The target is a cobalamin biosynthesis protein from Bacillales, or possibly one domain of it: MTTWNLSETKHHVLICNGSSCMRKGGEEATQAFRDEITKLDLDSTIHTTRTRCNGRCKDACVAIVYPEGTWYKGLTPELSREIVQQHLVKGEIVEEAVIYQYENNSFTPPVNSKSIKGIEKPVKENV

The starting binder is a nanobody (VHH): EVQLVESGGGLVQAGGSLRLSCVASGIIRPLLKVAWYRQPPGNERDWVATIIGKVAIYADSVKGRFTVSRDNAKNTLYLQMNSLEPEDTATYYCWDINRKIWGQGTLVTVSS

Predicted structure:
Amino acid sequence: MTTWNLSETKHHVLICNGSSCMRKGGEEATQAFRDEITKLDLDSTIHTTRTRCNGRCKDACVAIVYPEGTWYKGLTPELSREIVQQHLVKGEIVEEAVIYQYENNSFTPPVNSKSIKGIEKPVKENV
Amino acid sequence: EVQLVESGGGLVQAGGSLRLSCVASGIIRPLLKVAWYRQPPGNERDWVATIIGKVAIYADSVKGRFTVSRDNAKNTLYLQMNSLEPEDTATYYCWDINRKIWGQGTLVTVSS
Repeated sequence: MTTWNLSETKHHVLICNGSSCMRKGGEEATQAFRDEITKLDLDSTIHTTRTRCNGRCKDACVAIVYPEGTWYKGLTPELSREIVQQHLVKGEIVEEAVIYQYENNSFTPPVNSKSIKGIEKPVKENV
Repeated sequence: EVQLVESGGGLVQAGGSLRLSCVASGIIRPLLKVAWYRQPPGNERDWVATIIGKVAIYADSVKGRFTVSRDNAKNTLYLQMNSLEPEDTATYYCWDINRKIWGQGTLVTVSS
């Protein structure tokens, strides 16, 4: 049983371990993410959480990086290590794997992205 | 408004040392994730080092020669550069990664 002190955490990474993501290698991708963090001595500054489904199952496996709000698709062990090395260390987003970025108060797909748009959520007006 | 100002650049002979500073103004929180980049003349910016919390990570080309540190009370990031080589000649920039703000740069010239 562990209750971590997260005061020095600079990035929180949510790694989808829902059923679809796990069928697409989510365990291996999660372990690669965590191993790279440990290899670089970043355990005190990068916290990872295994989540259930995040609602982007056709993009499996997904990861979400905070505080930026960047969503990644198609995680493999190789991509997991690349995200740690490029995004988390250098601040250079791995653009071809991005589904959404948080910019201008919105989650926005990258320009020229071929990301799956997904099902429109219902809108309720006049509350 | 947040601004980053680099200083400490200059001309130094190969084998020498310089200490660069990056001072942040306009913020009340410490710099939490900051990188040093450098741009050699006529080339693209290259990553040099990142400090995240208390951990510093370096490019292979500078590991063992460069050290990043910071003073949170002064909102200042330092780059200690030892055993300088002509290949280290560049304009050095600090970059607040989360705020996406670059400094204006300080030129370092290393002569043979």

Numbering is sequential along each chain and follows no antibody scheme. All structures and binding effects here are computed, not measured.

At the outset, the binder's CDR2 covers a largely nonpolar patch formed by target Leu42, Thr45 and Val89. CDR1 meets target Lys10 and His11, while CDR3 rests on target Gly91. The binder's framework residues Tyr37 and Trp47 engage the target from Val89 to Glu92.

## Candidate 1: positions 33 and 57

Introduced into the binder, p.Lys33Ser + p.Ile57Val gives a predicted affinity that is roughly conserved. In CDR1, Ser33 keeps the hydrogen bond to target His11, but gives up lysine's packing there and its bond to the target Leu88 backbone. In CDR2, Val57 still touches target Leu42 and Val89, so the long lysine may be dispensable. The starting design remains the running best.

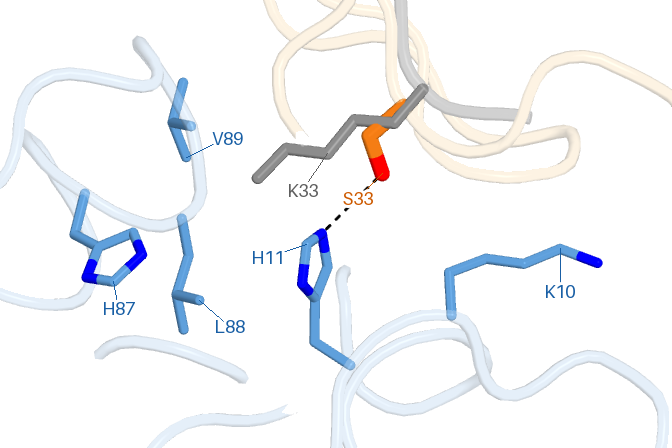
The p.Lys33Ser change near target His11 and Leu88, with the old side chain gray, the new one orange and target residues blue. Dashes in these pictures mark polar contacts in a single prediction; a bond that most other predictions lack is treated as absent in the text.

## Candidate 2: positions 52 and 98

Grafting p.Ile52Tyr + p.Asn98Lys onto the running best greatly loosens its predicted grip. Ile52 in CDR2 sits against target Lys10, Leu42 and Thr45, while Asn98 in CDR3 only grazes target Pro67 and Glu68. No reliable bound structure emerges. Tyrosine may crowd the isoleucine's space, though Lys98 could also be responsible.

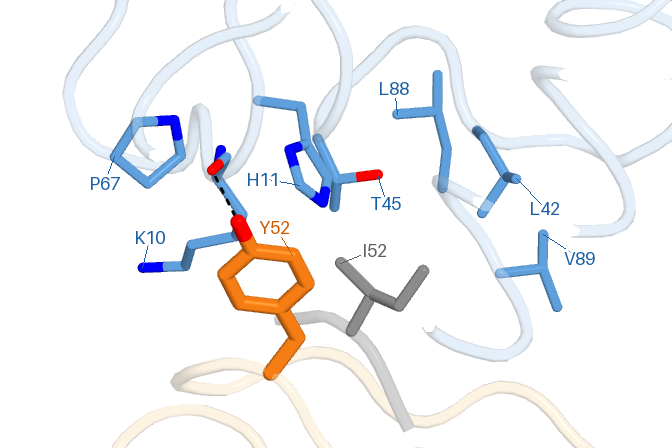
The p.Ile52Tyr change among target Lys10, Leu42 and Thr45.

## Candidate 3: positions 50 and 57

The p.Thr50Leu + p.Ile57Gly variant is predicted to bind far worse than the running best, and its placement is uncertain. Leucine lacks the hydroxyl with which CDR2's Thr50 can bond to the target Val89 backbone. Glycine removes the side chain covering target Leu42 and Val89. Either loss could matter.

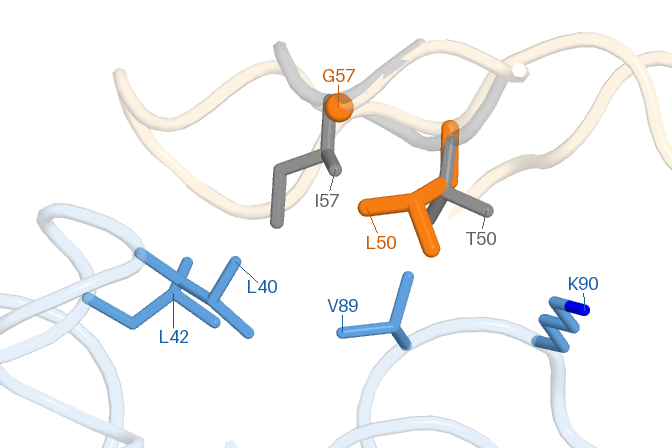
The p.Thr50Leu + p.Ile57Gly variant laid onto the earlier pose, beside target Leu42 and Val89.

## Candidate 4: positions 50 and 53

With p.Thr50Ile + p.Gly53Ser, predicted affinity is severely compromised, and no dependable pose is found. Isoleucine keeps threonine's branching but not its hydroxyl, again suggesting that the bond to target Val89 matters. Gly53 in CDR2 only brushes target Lys10 and Thr45, but serine could restrict the loop's shape.

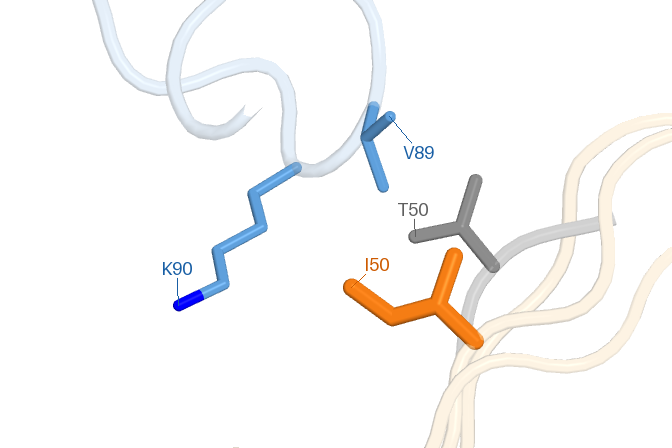
The p.Thr50Ile change beside target Val89 and Lys90.

## Candidate 5: positions 55 and 98

Grafting p.Val55Thr + p.Asn98Ser onto the running best improves its predicted grip. In CDR2, Thr55 retains valine's contact with target Leu42, and now also touches target Asp41 and hydrogen-bonds to its backbone. Ser98 makes no lasting contact. A hydroxyl added at nearly constant size is the likelier explanation, and both changes are carried forward.

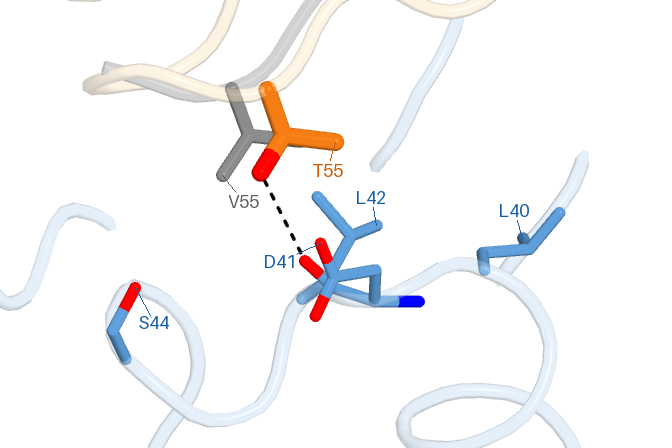
The p.Val55Thr change beside target Asp41 and Leu42.

## Candidate 6: positions 52 and 57

The p.Ile52Leu + p.Ile57Tyr variant is predicted to bind far worse, with no trustworthy pose. Both isoleucines lie against target Leu42. Tyrosine may bring a hydroxyl into nonpolar surroundings, or fit poorly beside the differently branched Leu52.

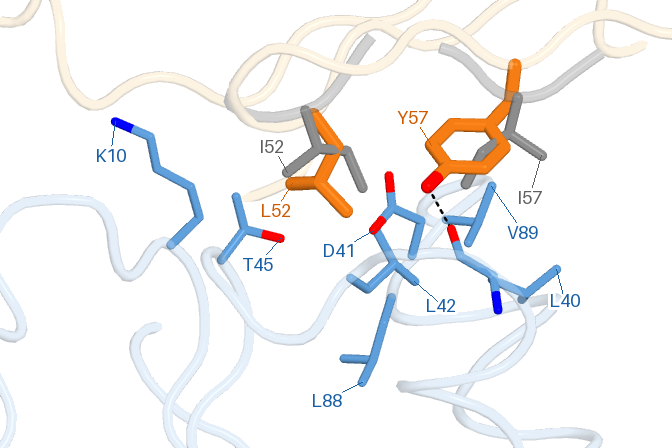
The p.Ile52Leu + p.Ile57Tyr changes near target Leu42, Thr45 and Val89.

## Candidate 7: positions 52 and 55

Introducing p.Ile52Tyr + p.Thr55Arg sharply reduces predicted affinity and leaves the binding mode unresolved. Both Tyr52 variants have now fared badly, consistent with limited room between target Lys10 and Leu42. Arginine also replaces the compact threonine that bonds to the target Asp41 backbone, so the cause remains ambiguous.

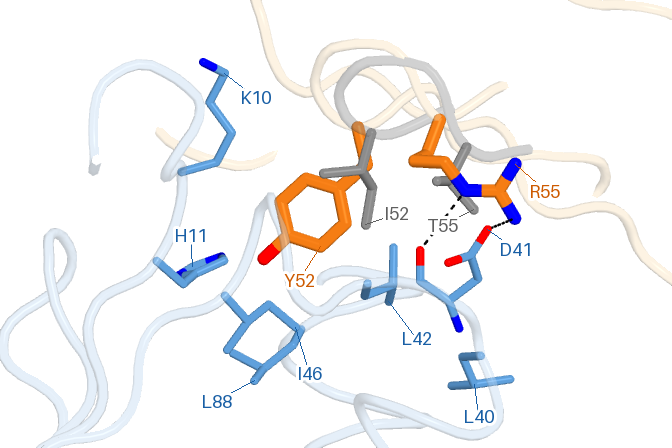
The p.Ile52Tyr + p.Thr55Arg changes near target Lys10, Asp41 and Leu42.

## Candidate 8: positions 32, 53 and 55

Grafting p.Leu32Pro + p.Gly53Lys + p.Thr55Val onto the running best loosens its predicted grip. Pro32 in CDR1 still touches target Lys10, and Lys53 adds packing on target Glu8 and Thr45 and a salt bridge to Glu8. However, Val55 cannot bond to target Asp41, and the binder's Lys33 stops packing against target His11. The new charge pair seemingly fails to offset these losses or any strain from proline.

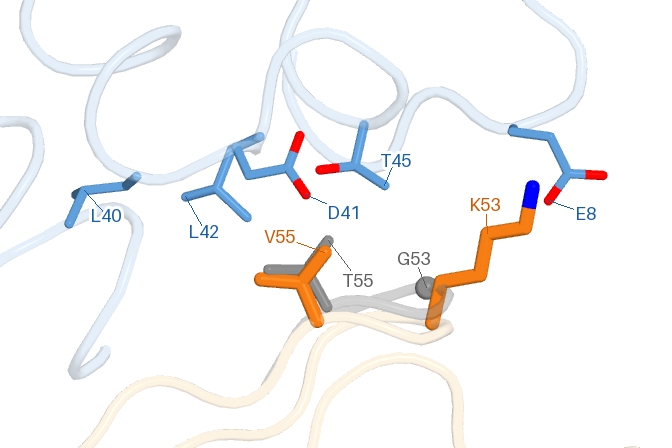
The p.Gly53Lys and p.Thr55Val changes near target Glu8, Asp41 and Leu42.

## Candidate 9: positions 32 and 33

The p.Leu32Asp + p.Lys33Asn variant is predicted to bind better and becomes the running best. Asp32 adds a salt bridge to leucine's contact with target Lys10, despite lying near the like-charged target Glu8. Asn33 loses the bond to target Leu88 and the packing on His11, but keeps the His11 hydrogen bond and touches Lys10. A more negative CDR1 plausibly suits this target lysine.

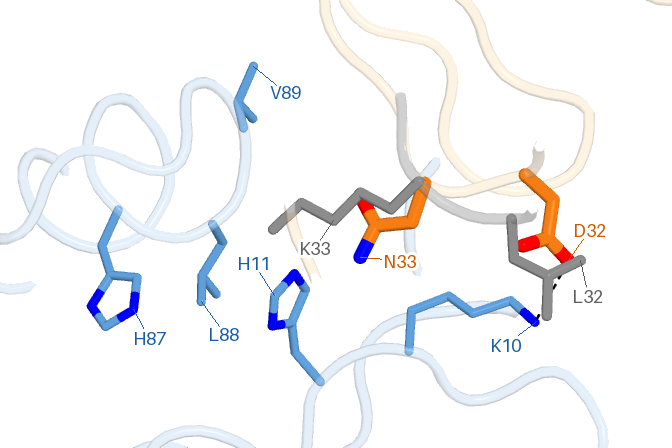
The p.Leu32Asp + p.Lys33Asn changes beside target Lys10 and His11.

## Candidate 10: positions 34 and 97

With p.Val34Met + p.Ile97Ser, predicted affinity falls steeply. In CDR3, Ser97 only skims target Gly91, where isoleucine rests firmly, and the binder's Ile52 loses target Leu42. Neither residue at CDR1 position 34 contacts the target steadily. Methionine might disturb the binder's own packing, but the contacts do not settle this.

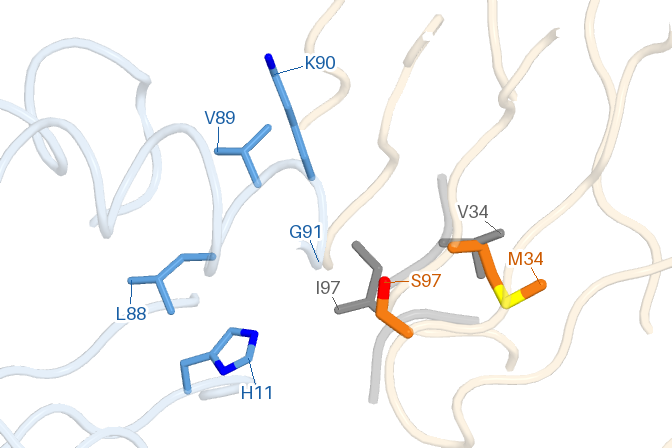
The p.Val34Met + p.Ile97Ser changes, with target His11, Val89 and Gly91.

## Candidate 11: positions 52, 56 and 57

Grafting p.Ile52Leu + p.Ala56Leu + p.Ile57Leu onto the running best leaves its predicted grip about unchanged, and the changes are not kept. Leu52 and Leu57 preserve the isoleucines' contacts and add target His11 and Leu40, respectively. Position 56 in CDR2 stays off the target. Leu52 is tolerated here, which casts more suspicion on Tyr57 in candidate 6.

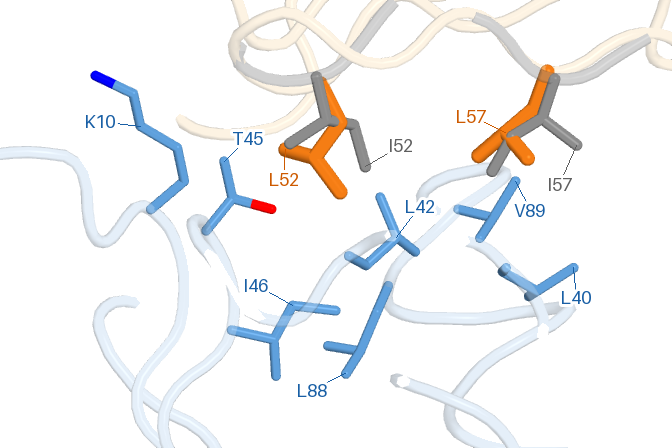
The p.Ile52Leu and p.Ile57Leu changes near target Lys10, Leu40, Leu42 and Val89.

## Candidate 12: positions 53 and 57

The p.Gly53Tyr + p.Ile57Leu variant is judged about equivalent in predicted binding, so the running best stands. Tyr53 lies against target Glu8 and Thr45, and Leu57 again reaches target Leu40. The binder's Asn33 loses its bond to target His11, perhaps cancelling the added packing.

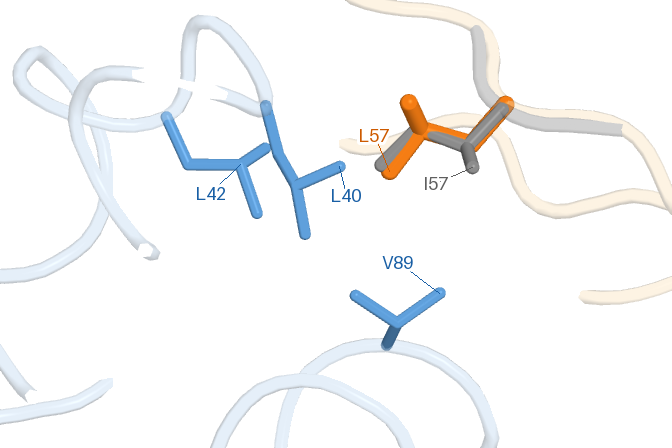
The p.Ile57Leu change against target Leu40, Leu42 and Val89.

## Candidate 13: positions 56, 57 and 97

Introduced together, p.Ala56Leu + p.Ile57Phe + p.Ile97Ser improves predicted affinity, and all three are carried forward. Phe57 covers target Leu40 as well as Leu42 and Val89, Ser97 stays against target Gly91, and Leu56 makes no persistent contact. Elsewhere, the binder's Ile52 reaches target Val89, its Trp95 bonds to the target Gly91 backbone, and its Ser98 meets target Pro67, while its Asp32, Trp47 and Thr55 shed some packing. The nonpolar ring may reseat the interface, though its effect is not isolated.

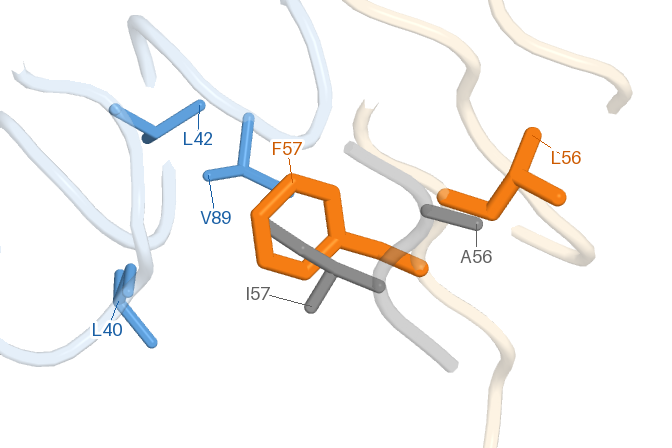
The p.Ala56Leu and p.Ile57Phe changes, with target Leu40, Leu42 and Val89.

## Candidate 14: positions 50 and 52

Grafting p.Thr50Ser + p.Ile52Gly onto the running best greatly weakens its predicted grip. Ser50 preserves both the bond and the packing at target Val89. Gly52 loses target Lys10 and Val89 and only faintly meets Leu42 and Thr45. The binder's Asn33 also loses target His11, and its Thr55 loses target Leu42. A cavity at position 52 is the likelier cause.

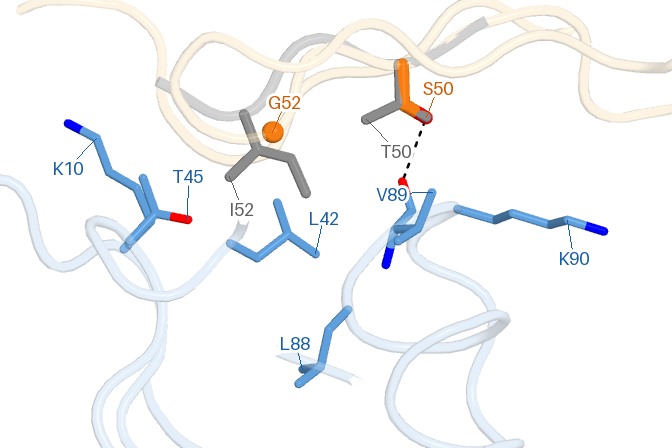
The p.Thr50Ser + p.Ile52Gly changes near target Lys10, Leu42, Thr45 and Val89.

## Candidate 15: positions 32 and 57

The p.Asp32Glu + p.Phe57Leu variant is predicted to bind far worse. Glu32 keeps the salt bridge to target Lys10, and Leu57 touches the same target residues as phenylalanine, so direct contacts explain little. The losses lie elsewhere: the binder's Asn33, Ile52 and Ser98 part from target His11, Val89 and Pro67, respectively. Either change could be shifting the fit.

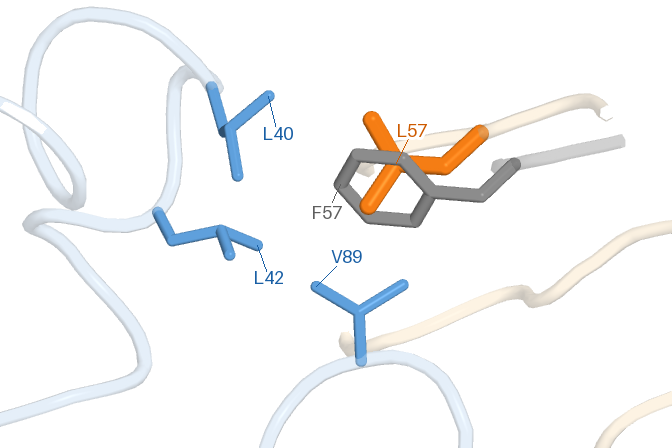
The p.Phe57Leu change against target Leu40, Leu42 and Val89.

## Candidate 16: positions 57 and 97

Introducing p.Phe57Ile + p.Ser97Ile lowers predicted affinity. Ile57 no longer reaches target Leu40, while Ile97 still rests on target Gly91. The contacts that the binder's Ile52, Trp95 and Ser98 gained in candidate 13 disappear. Since Leu56 remains, that earlier gain probably depends on Phe57, Ser97 or both.

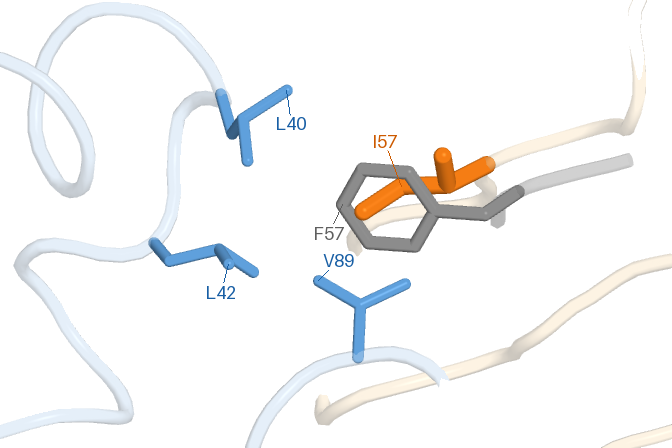
The p.Phe57Ile change beside target Leu40, Leu42 and Val89.

## The resulting design

Candidate 13 is the overall best, with a confidently modelled interface and far better predicted binding than the start: EVQLVESGGGLVQAGGSLRLSCVASGIIRPLDNVAWYRQPPGNERDWVATIIGKTLFYADSVKGRFTVSRDNAKNTLYLQMNSLEPEDTATYYCWDSSRKIWGQGTLVTVSS

It carries p.Leu32Asp + p.Lys33Asn + p.Val55Thr + p.Ala56Leu + p.Ile57Phe + p.Ile97Ser + p.Asn98Ser.

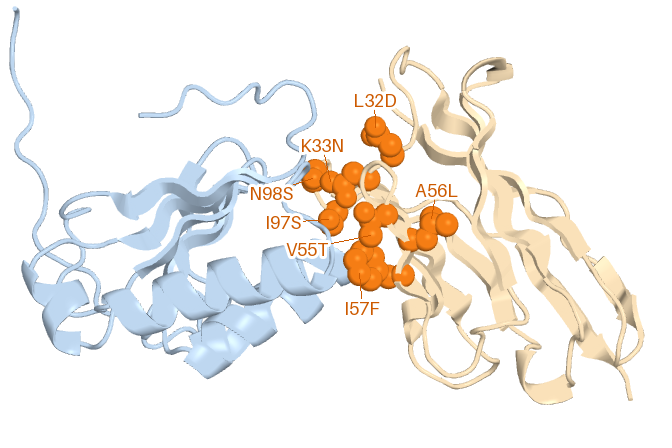
The final complex, with the target pale blue, the binder pale orange and side chains that differ from the start as orange spheres.

## What this target wants

The predictions favor a nonpolar CDR2 center over target Leu40, Leu42 and Val89, with a medium aliphatic side chain at binder position 52 and phenylalanine at 57. Beside it, they favor threonines at binder positions 50 and 55, bonding to the backbones of target Val89 and Asp41. In CDR1, the preferred pair is Asp32 and Asn33, facing target Lys10 and His11.

The modelled interface also rests on the binder's Tyr37 and Trp47 at target Lys90, its Trp95 at target Gly91, and its Lys100 at target Tyr102 and Glu103, none of which is varied. Serines at binder positions 97 and 98 fit this design, without separate evidence of benefit.

The predictions disfavor variants with glycine or tyrosine at binder positions 52 or 57, leucine or isoleucine at 50, arginine at 55, or methionine at 34, although each is tested only alongside another change. Extra contacts from position 53 bring no predicted net gain in the combinations tried.